# Fitting an antibody to a helical fungal target

The target was Fffdb596-a682-419e-947d-cf7e28dbb15f, a Chaetomiaceae protein or possibly one domain of it.

Target sequence: MSRRNVLDFADQFVPFVPVAVQAHHLVNHLLQSGCDWGRLYGEALRGWFLANHGSDEERWFDAIISELKWRG

Starting antibody Fv: VH: QVKLVESGGGVVQPGRSLRLSCEASGFDISKYDIHWVRQAPGKGLEWVAVIRANGDQKYYADSVKGRFTISRDNSKNTVFMQMDSLRAEDTAVYYCHRYEISDGQLTSYWGQGTLVTVSS VL: DIQMTQSPSTLSASVGDRVTITCRASQSVGNTLAWYQQKAGKAPKLLIYKASYLASGVPSRFSGSGSETDFTLTISSLQPDDVATYYCQQTYGYTYTFGQGTKVEIK

The predicted pose of the binder on its target:
């Protein structure tokens, strides 16, 4: 599945659900599915840099990064 | 208490090799991208290389591709940069550097640098 | 590698002057542009990221603007403590290239 890059994270966001709750569930799912923690972090970091400041995308990547660091 | 300490610099002749180390304190180096940035005496900053947190993705500046190799040993909490086929233009202070992203803010951490001198 | 070109290379101004430094990218980098301050003998200090967002602890006289290929760092009222070399850096690509630097001096 080639859909596990930074764009795949953006594709998983849904409106009207708190972003921290979504990030928690997505990160849990991906790690349980065998995705590498370091690859997830690298993709999230790149997404954060590419996102416009103050955008929903930036908040989304910030939440994923925070969730990965929490586990960490 | 985040700290990065570079070592391994010295004086070498052109064509020789050196290995630089960047040892991390206060954080797990495996969970962060680690960058090398160099600065020739009296000159500007030049980005050199990065090793991604996952350890499989490495990127290099065009000026060093094929000569420099970045790697990581997580058991030593250390990133290495092997520098082969050194040239006079590689003379610089070499810094290791990382970013921190927290609560929508970016923070930058730098080591003190290690001097590499390439001269005949 | 994305080329980052700063101007001017050196700038002399009086205390209290408005100072403007420009940075141009060889291709669009969106807003993924940072500015660093480096004083002699010290490691660089992050001033601005994402073109216009002030890093923690940076005085409000510093500001950044621009997008895509053209970016500006402004010091609204130059202070003696601002004597330094300033660098832009793009973080858009896989390589994070710096501009060549702008040395700011006081007349």
């Amino acid at each position: 599945m080639s859909r596990r890059n930074v764009l795949d994270f953006a594709d998983q966001f849904v409106p009207f659900v708190p972003v921290a709750v979504q990030a928690h569930h997505l990160v849990n799912h991906l790690l349980q599915s065998g995705c590498d923690w370091g690859r997830l972090y690298g993709e999230a970091l790149r997404g954060w840099f590419l996102a416009n400041h103050g955008s929903d995308e930036e908040r989304w990547f910030d939440a994923i990064i925070s969730e990965l660091k929490w586990r960490g | 208490q985040v700290k990065l300490v570079e070592s391994g610099g010295g004086v070498v002749q052109p064509g020789r090799s050196l290995r630089l180390s960047c040892e991390a304190s206060g954080f797990d180096i495996s969970k962060y991208d680690i960058h090398w940035v160099r600065q020739a005496p009296g000159k500007g900053l030049e980005w050199v290389a990065v090793i991604r947190a996952n350890g499989d993705q490495k990127y290099y500046a065009d000026s060093v591709k094929g000569r420099f190799t970045i790697s990581r040993d997580n058991s030593k909490n250390t990133v290495f940069m092997q520098m082969d086929s050194l040239r006079a233009e590689d003379t610089a202070v070499y810094y290791c550097h990382r970013y921190e992203i927290s609560d929508g803010q970016l923070t930058s951490y730098w080591g003190q640098g290690t001097l590499v001198t390439v001269s005949s | 590698d994305i080329q980052m070109t700063q101007s001017p290379s050196t700038l002399s101004a009086s205390v209290g002057d408005r100072v403007t430094i420009t940075c141009r990218a060889s291709q669009s980098v969106g807003n993924t542009l940072a500015w660093y301050q480096q004083k002699a003998g010290k490691a660089p200090k992050l001033l601005i990221y994402k073109a216009s967002y002030l890093a923690s602890g940076v005085p409000s006289r510093f500001s950044g603007s621009g997008s895509e290929t053209d970016f500006t760092l402004t010091i609204s009222s130059l202070q003696p403590d601002d004597v330094a070399t300033y660098y832009c850096q793009q973080t858009y690509g896989y390589t994070y290239t710096f501009g060549q630097g702008t040395k700011v001096e006081i007349k």

Residues are numbered sequentially along each chain, not by an antibody scheme. Nothing was measured at the bench: every structure and every verdict came from computational prediction.

The site was mostly helical, with a hydrophobic patch of target Leu45, Trp48, Phe49 and Leu50. Heavy-chain Tyr99, Ile101 and Leu106 covered it alongside light-chain Thr32, Tyr49, Thr91 and Tyr92. Salt bridges joined heavy-chain Glu100 to target Lys69, and light-chain Lys50 to target Glu58. Each step modified the incumbent, the best design so far, and was judged against it.

## Heavy-chain CDR3 and the light-chain loops

Step 1 combined heavy-chain G104N with light-chain Y53R, for a predicted gain. Glycine had only grazed the target, whereas Asn104 hydrogen-bonded to target Trp48 and Glu58 and, through its backbone, to Asp62. Arg53 kept tyrosine's packing against target His53 and added a hydrogen bond, while heavy-chain Ile101 gained contact with target Ile65. Either new polar side chain could have helped, and both were carried forward.

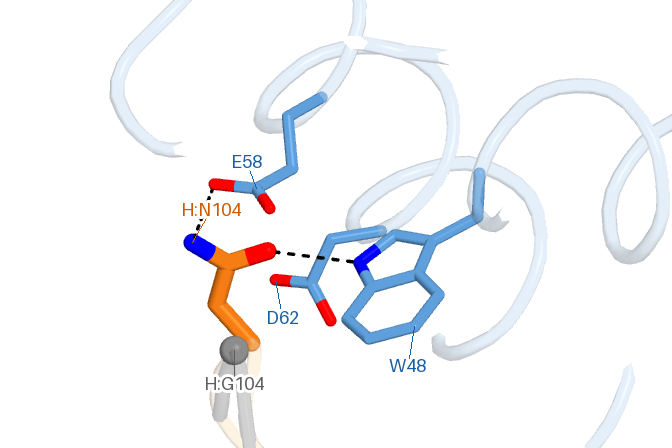
Heavy-chain G104N beside target Trp48, Glu58 and Asp62, with the old side chain gray, the new one orange and target residues blue. In every panel, a dashed line is a polar contact in that particular model; the discussion ignores those that don't recur across predictions.

In step 2, heavy-chain N104E with light-chain K50F and T91L brought a large predicted loss, and the antibody could not be placed reliably. Lys50 had paired with target Glu58, packed against Trp48, Phe49 and His53, and hydrogen-bonded to the backbone of Trp48 and Ala51. Phenylalanine cannot supply those polar bonds. Glu104 may also have repelled target Glu58 and Asp62, and Leu91 may have crowded target Phe49.

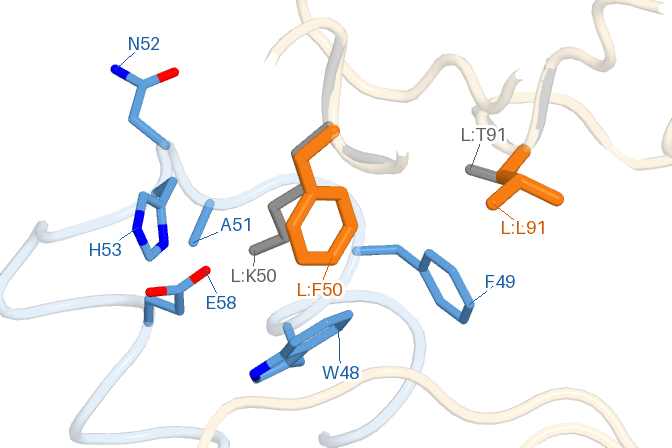
Light-chain K50F and T91L, overlaid on the earlier pose, near target Trp48, Phe49 and Glu58.

Light-chain G93Q and Y94K, in step 3, were predicted to be tolerated, leaving the incumbent in place. Position 93 still brushed target Arg46, and Lys94 packed against it as tyrosine had, suggesting that this contact needed no aromatic ring.

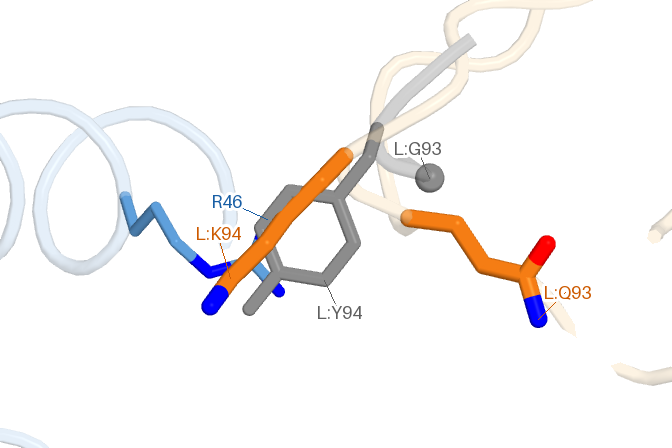
Light-chain G93Q and Y94K beside target Arg46.

## The heavy-chain loops along the helices

Step 4 introduced heavy-chain D33N, I101V and D103Y, a combination predicted to be severely damaging. Ile101 had nestled against target Leu45, Trp48 and Ile65, while Asp33 and Asp103 had only skimmed target Leu45 and Asp62, respectively. With no dependable pose for the variant, the contacts could not identify a cause.

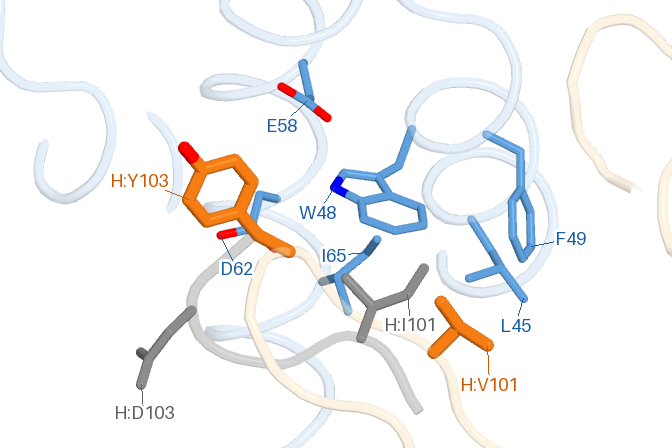
Heavy-chain I101V and D103Y among target Leu45, Trp48, Asp62 and Ile65.

Step 5, heavy-chain R52L, I101V and D103A, was predicted to be neutral and was not adopted. Leu52 lost arginine's hydrogen bond to the backbone of target Gly42, and Ala103 remained marginal. Val101 preserved isoleucine's packing and its backbone hydrogen bond to target Lys69. By inference, D33N or D103Y was the likelier problem in step 4.

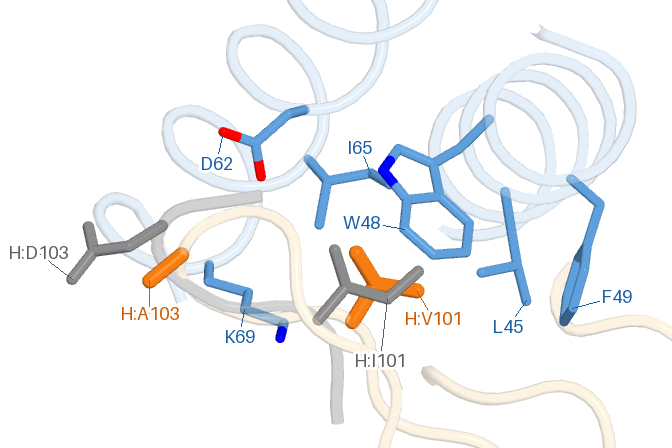
Heavy-chain I101V and D103A with target Leu45, Trp48, Asp62, Ile65 and Lys69.

Heavy-chain K31G and D33R gave a large predicted loss in step 6, with no trustworthy pose. Glycine removed the side chain that had rested on target Trp37 and Gly72. Arginine reversed the charge and added bulk near target Leu45. Either substitution could have been responsible.

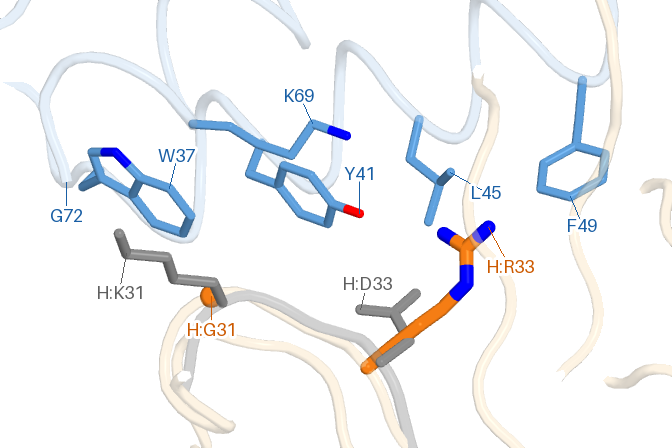
Heavy-chain K31G and D33R, overlaid on the earlier pose, near target Trp37, Leu45 and Gly72.

For step 7, heavy-chain R52K, S102F and D103V were predicted to be strongly damaging, and the binding geometry became uncertain. Ser102 had sat loosely by target Asp62 and Lys69. Since positions 52 and 103 had accepted other substitutions, a bulky ring in these charged surroundings was a plausible, unproven cause.

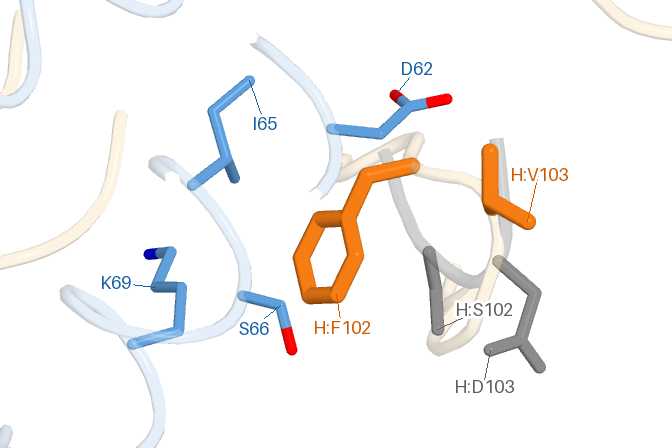
Heavy-chain S102F and D103V near target Asp62, Ile65, Ser66 and Lys69.

## The rim and the surface around target Leu50

Step 8 joined heavy-chain A53G and N54D to light-chain G30R, producing a predicted gain. Asn54 had packed against target Gly38; Asp54 instead met target Asp36 and formed a salt bridge with Arg39. Position 53 stayed peripheral. Light-chain Arg30 reached the backbone of target Leu50 with a hydrogen bond, where glycine had made no lasting contact.

Elsewhere, heavy-chain Tyr32 picked up target Trp37, heavy-chain Lys31 lost target Gly72, and light-chain Asn31 lost a hydrogen bond to target Asn52. The new contacts probably outweighed these losses, and all three substitutions entered the incumbent.

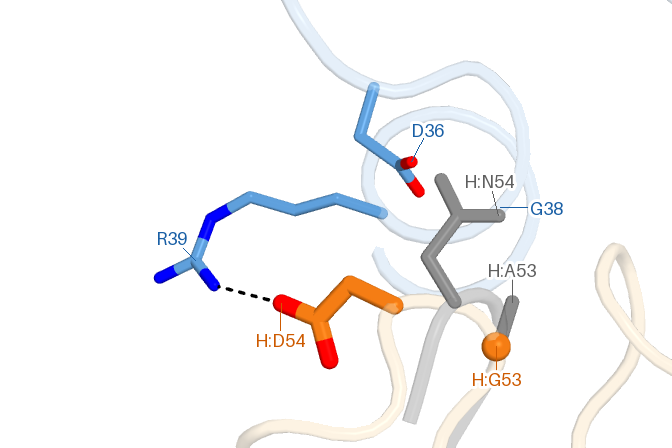
Heavy-chain A53G and N54D near target Asp36, Gly38 and Arg39, with the old binder overlaid on the new pose.

In step 9, light-chain T32S and Y92W led to a predicted loss. Trp92 reproduced tyrosine's contacts with target Arg46 and Leu50. Ser32 exchanged threonine's packing against target Phe49 and Leu50 for a hydrogen bond to the Phe49 backbone. Threonine's methyl group may have suited this greasy patch better, though the larger ring at 92 could also have cost something.

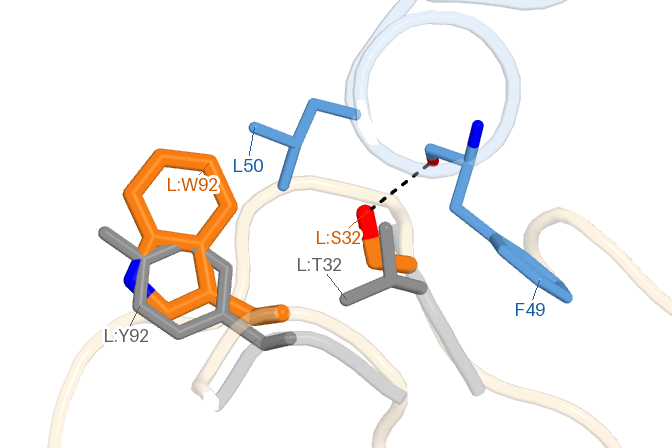
Light-chain T32S and Y92W beside target Phe49 and Leu50.

## Target Trp48 and its surroundings

Step 10 tried heavy-chain I101R and S102T with light-chain K50G, and the predicted loss was large. No reliable pose emerged. Arginine put a charge where isoleucine had met hydrophobic target Leu45, Trp48 and Ile65, and glycine removed the side chain behind Lys50's bonding network. Both seemed more disruptive than the modest change at 102.

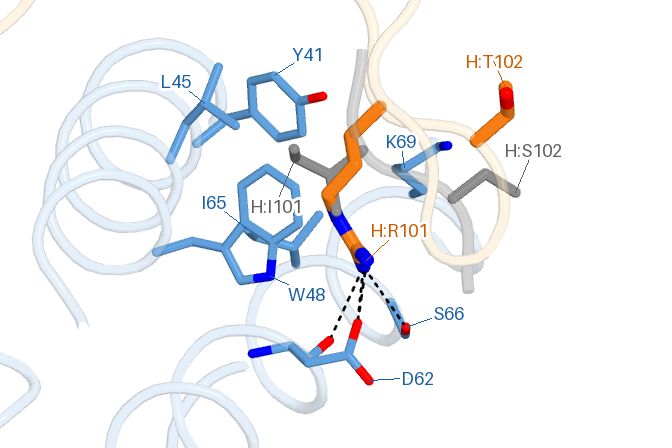
Heavy-chain I101R and S102T among target Leu45, Trp48, Ile65 and Lys69.

Heavy-chain R52W and N104G, in step 11, were predicted to be damaging. Trp52 traded a hydrogen bond to target Gly42 for packing against Arg46, which also gained a salt bridge to heavy-chain Asp33. Gly104 gave up the hydrogen bonds to target Trp48, Glu58 and Asp62, and the new contacts apparently did not compensate.

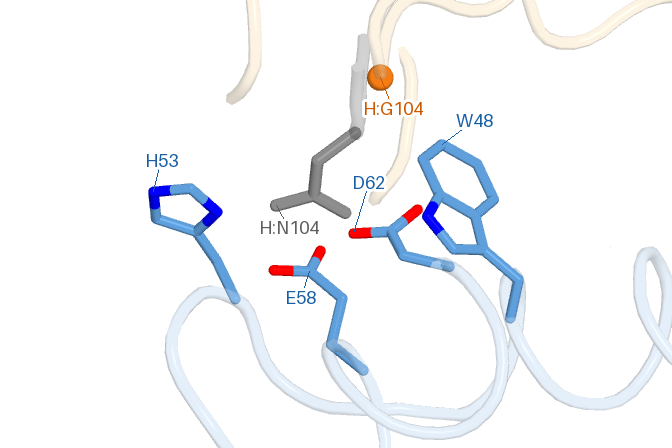
Heavy-chain N104G beside target Trp48, His53, Glu58 and Asp62.

With heavy-chain D33E and I101V, step 12 yielded a predicted gain, and both were retained. Asp33 had lain at the edge of target Gly42, whereas the longer Glu33 packed against Leu45 while keeping its charge. Val101 maintained isoleucine's contacts, and heavy-chain Lys31 recovered target Gly72. Glutamate's reach was the more obvious explanation, but neither substitution was tested alone.

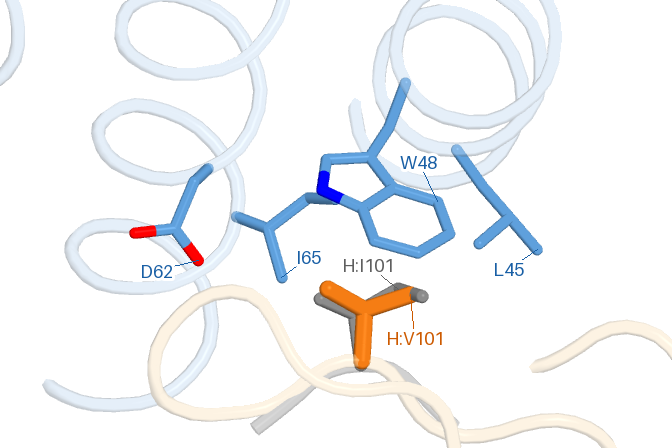
Heavy-chain I101V with target Leu45, Trp48, Asp62 and Ile65.

Step 13 made heavy-chain E33L and E100W with light-chain K50Y, which were predicted to be highly damaging. The complex could not be modelled with confidence. Removing Glu100 and Lys50 eliminated the partners of target Lys69 and Glu58, probably a heavy cost, although losing the acid at 33 may also have mattered.

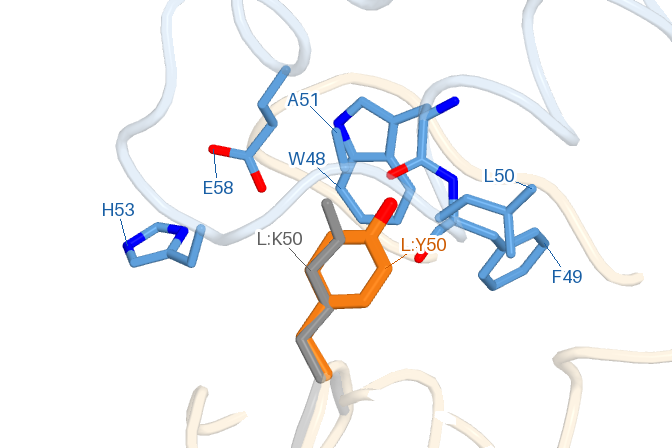
Light-chain K50Y, overlaid on the earlier pose, near target Trp48, Phe49, His53 and Glu58.

Heavy-chain V101L and L106Q followed in step 14, with a large predicted loss and no settled pose. Leu106 had covered target Trp48 and Phe49, a role for which polar glutamine is less suited. Leucine at 101 branches farther from the backbone than valine or isoleucine, so it may have fitted poorly despite being hydrophobic.

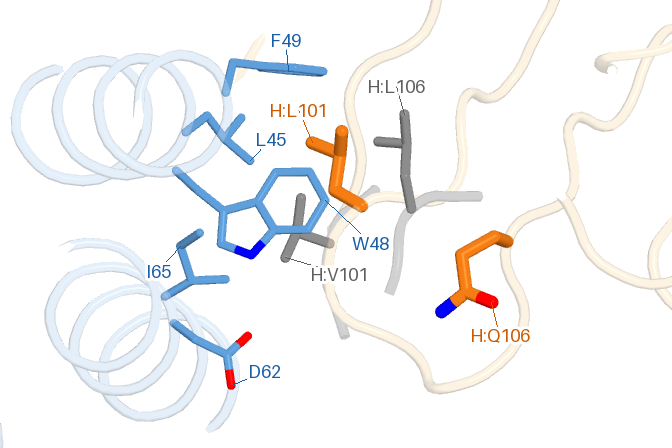
Heavy-chain V101L and L106Q among target Leu45, Trp48, Phe49 and Ile65.

## The flanks at target His53, Trp37 and Lys69

Step 15 paired light-chain N31Y and R53Y, for a predicted loss. Position 31 remained a glancing contact with target Asn52. Tyr53 still packed against target His53 but lacked arginine's hydrogen bond, consistent with that bond having contributed in step 1.

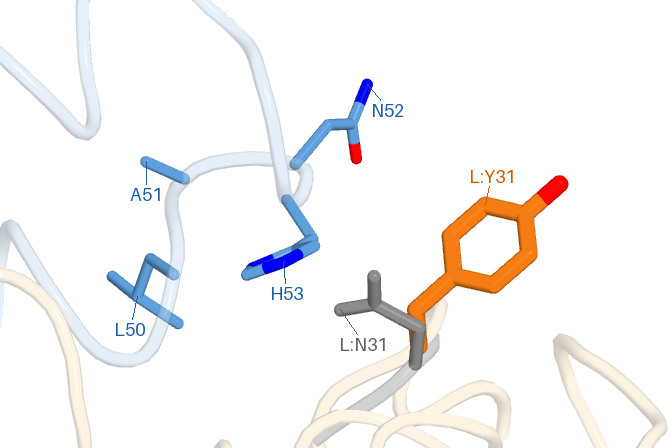
Light-chain N31Y near target Leu50, Ala51, Asn52 and His53.

In step 16, heavy-chain Y32V and R52D were predicted to be damaging. Tyrosine had spanned target Trp37 and Tyr41, but the smaller valine reached only Tyr41. Asp52 lost arginine's faint contact with target Gly42 and Glu43, and heavy-chain Lys31 slipped off target Gly72. Reduced aromatic packing or repulsion from target Glu43 could explain the result.

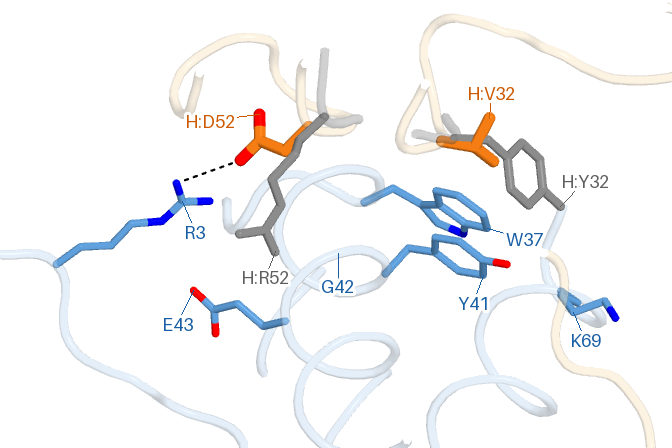
Heavy-chain Y32V and R52D with target Trp37, Tyr41, Gly42 and Glu43.

Heavy-chain S102D and N104G gave a predicted loss in step 17. Asp102 turned serine's fleeting contact with target Lys69 into a salt bridge. Gly104 kept the backbone bond to target Asp62 but lost the bonds to Trp48 and Glu58. As in step 11, a new salt bridge seemed unable to replace asparagine's network.

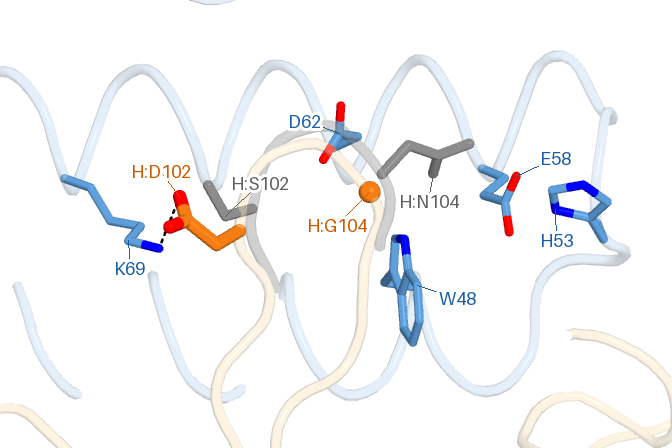
Heavy-chain S102D and N104G near target Trp48, Glu58, Asp62 and Lys69.

## The whole interface

The best design was the incumbent from step 12, carrying heavy-chain D33E, A53G, N54D, I101V and G104N with light-chain G30R and Y53R. Its predicted gain over the start was large, and its interface was modelled with moderate confidence.

Final sequence: VH: QVKLVESGGGVVQPGRSLRLSCEASGFDISKYEIHWVRQAPGKGLEWVAVIRGDGDQKYYADSVKGRFTISRDNSKNTVFMQMDSLRAEDTAVYYCHRYEVSDNQLTSYWGQGTLVTVSS VL: DIQMTQSPSTLSASVGDRVTITCRASQSVRNTLAWYQQKAGKAPKLLIYKASRLASGVPSRFSGSGSETDFTLTISSLQPDDVATYYCQQTYGYTYTFGQGTKVEIK

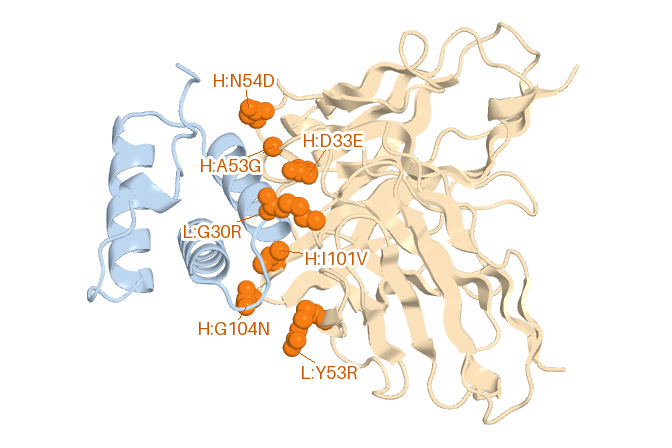
The final complex, with the target pale blue, the binder pale orange and side chains that differ from the start shown as orange spheres.

Because substitutions always came in groups, preferences at single positions remain inferences. The predictions favored close hydrophobic cover of target Leu45, Trp48, Phe49 and Ile65: valine or isoleucine at heavy-chain 101, leucine at heavy-chain 106 and threonine at light-chain 32 and 91. Around that core they favored matched polar partners, with light-chain Lys50 and heavy-chain Asn104 addressing target Trp48 and Glu58, and heavy-chain Glu100 facing target Lys69.

Toward the rim, the preferred heavy chain had an aromatic residue at 32, glutamate at 33 and aspartate at 54, near target Arg39. The preferred light chain had long hydrogen-bond donors, Arg30 and Arg53, reaching target Leu50 and His53. Light-chain 93 and 94 and heavy-chain 52 and 103 allowed some variation.

The predictions disfavored combinations that replaced light-chain Lys50 or heavy-chain Asn104, put charged or polar side chains at heavy-chain 101 or 106, removed the acid at heavy-chain 33, or placed bulky rings at heavy-chain 102 or 103.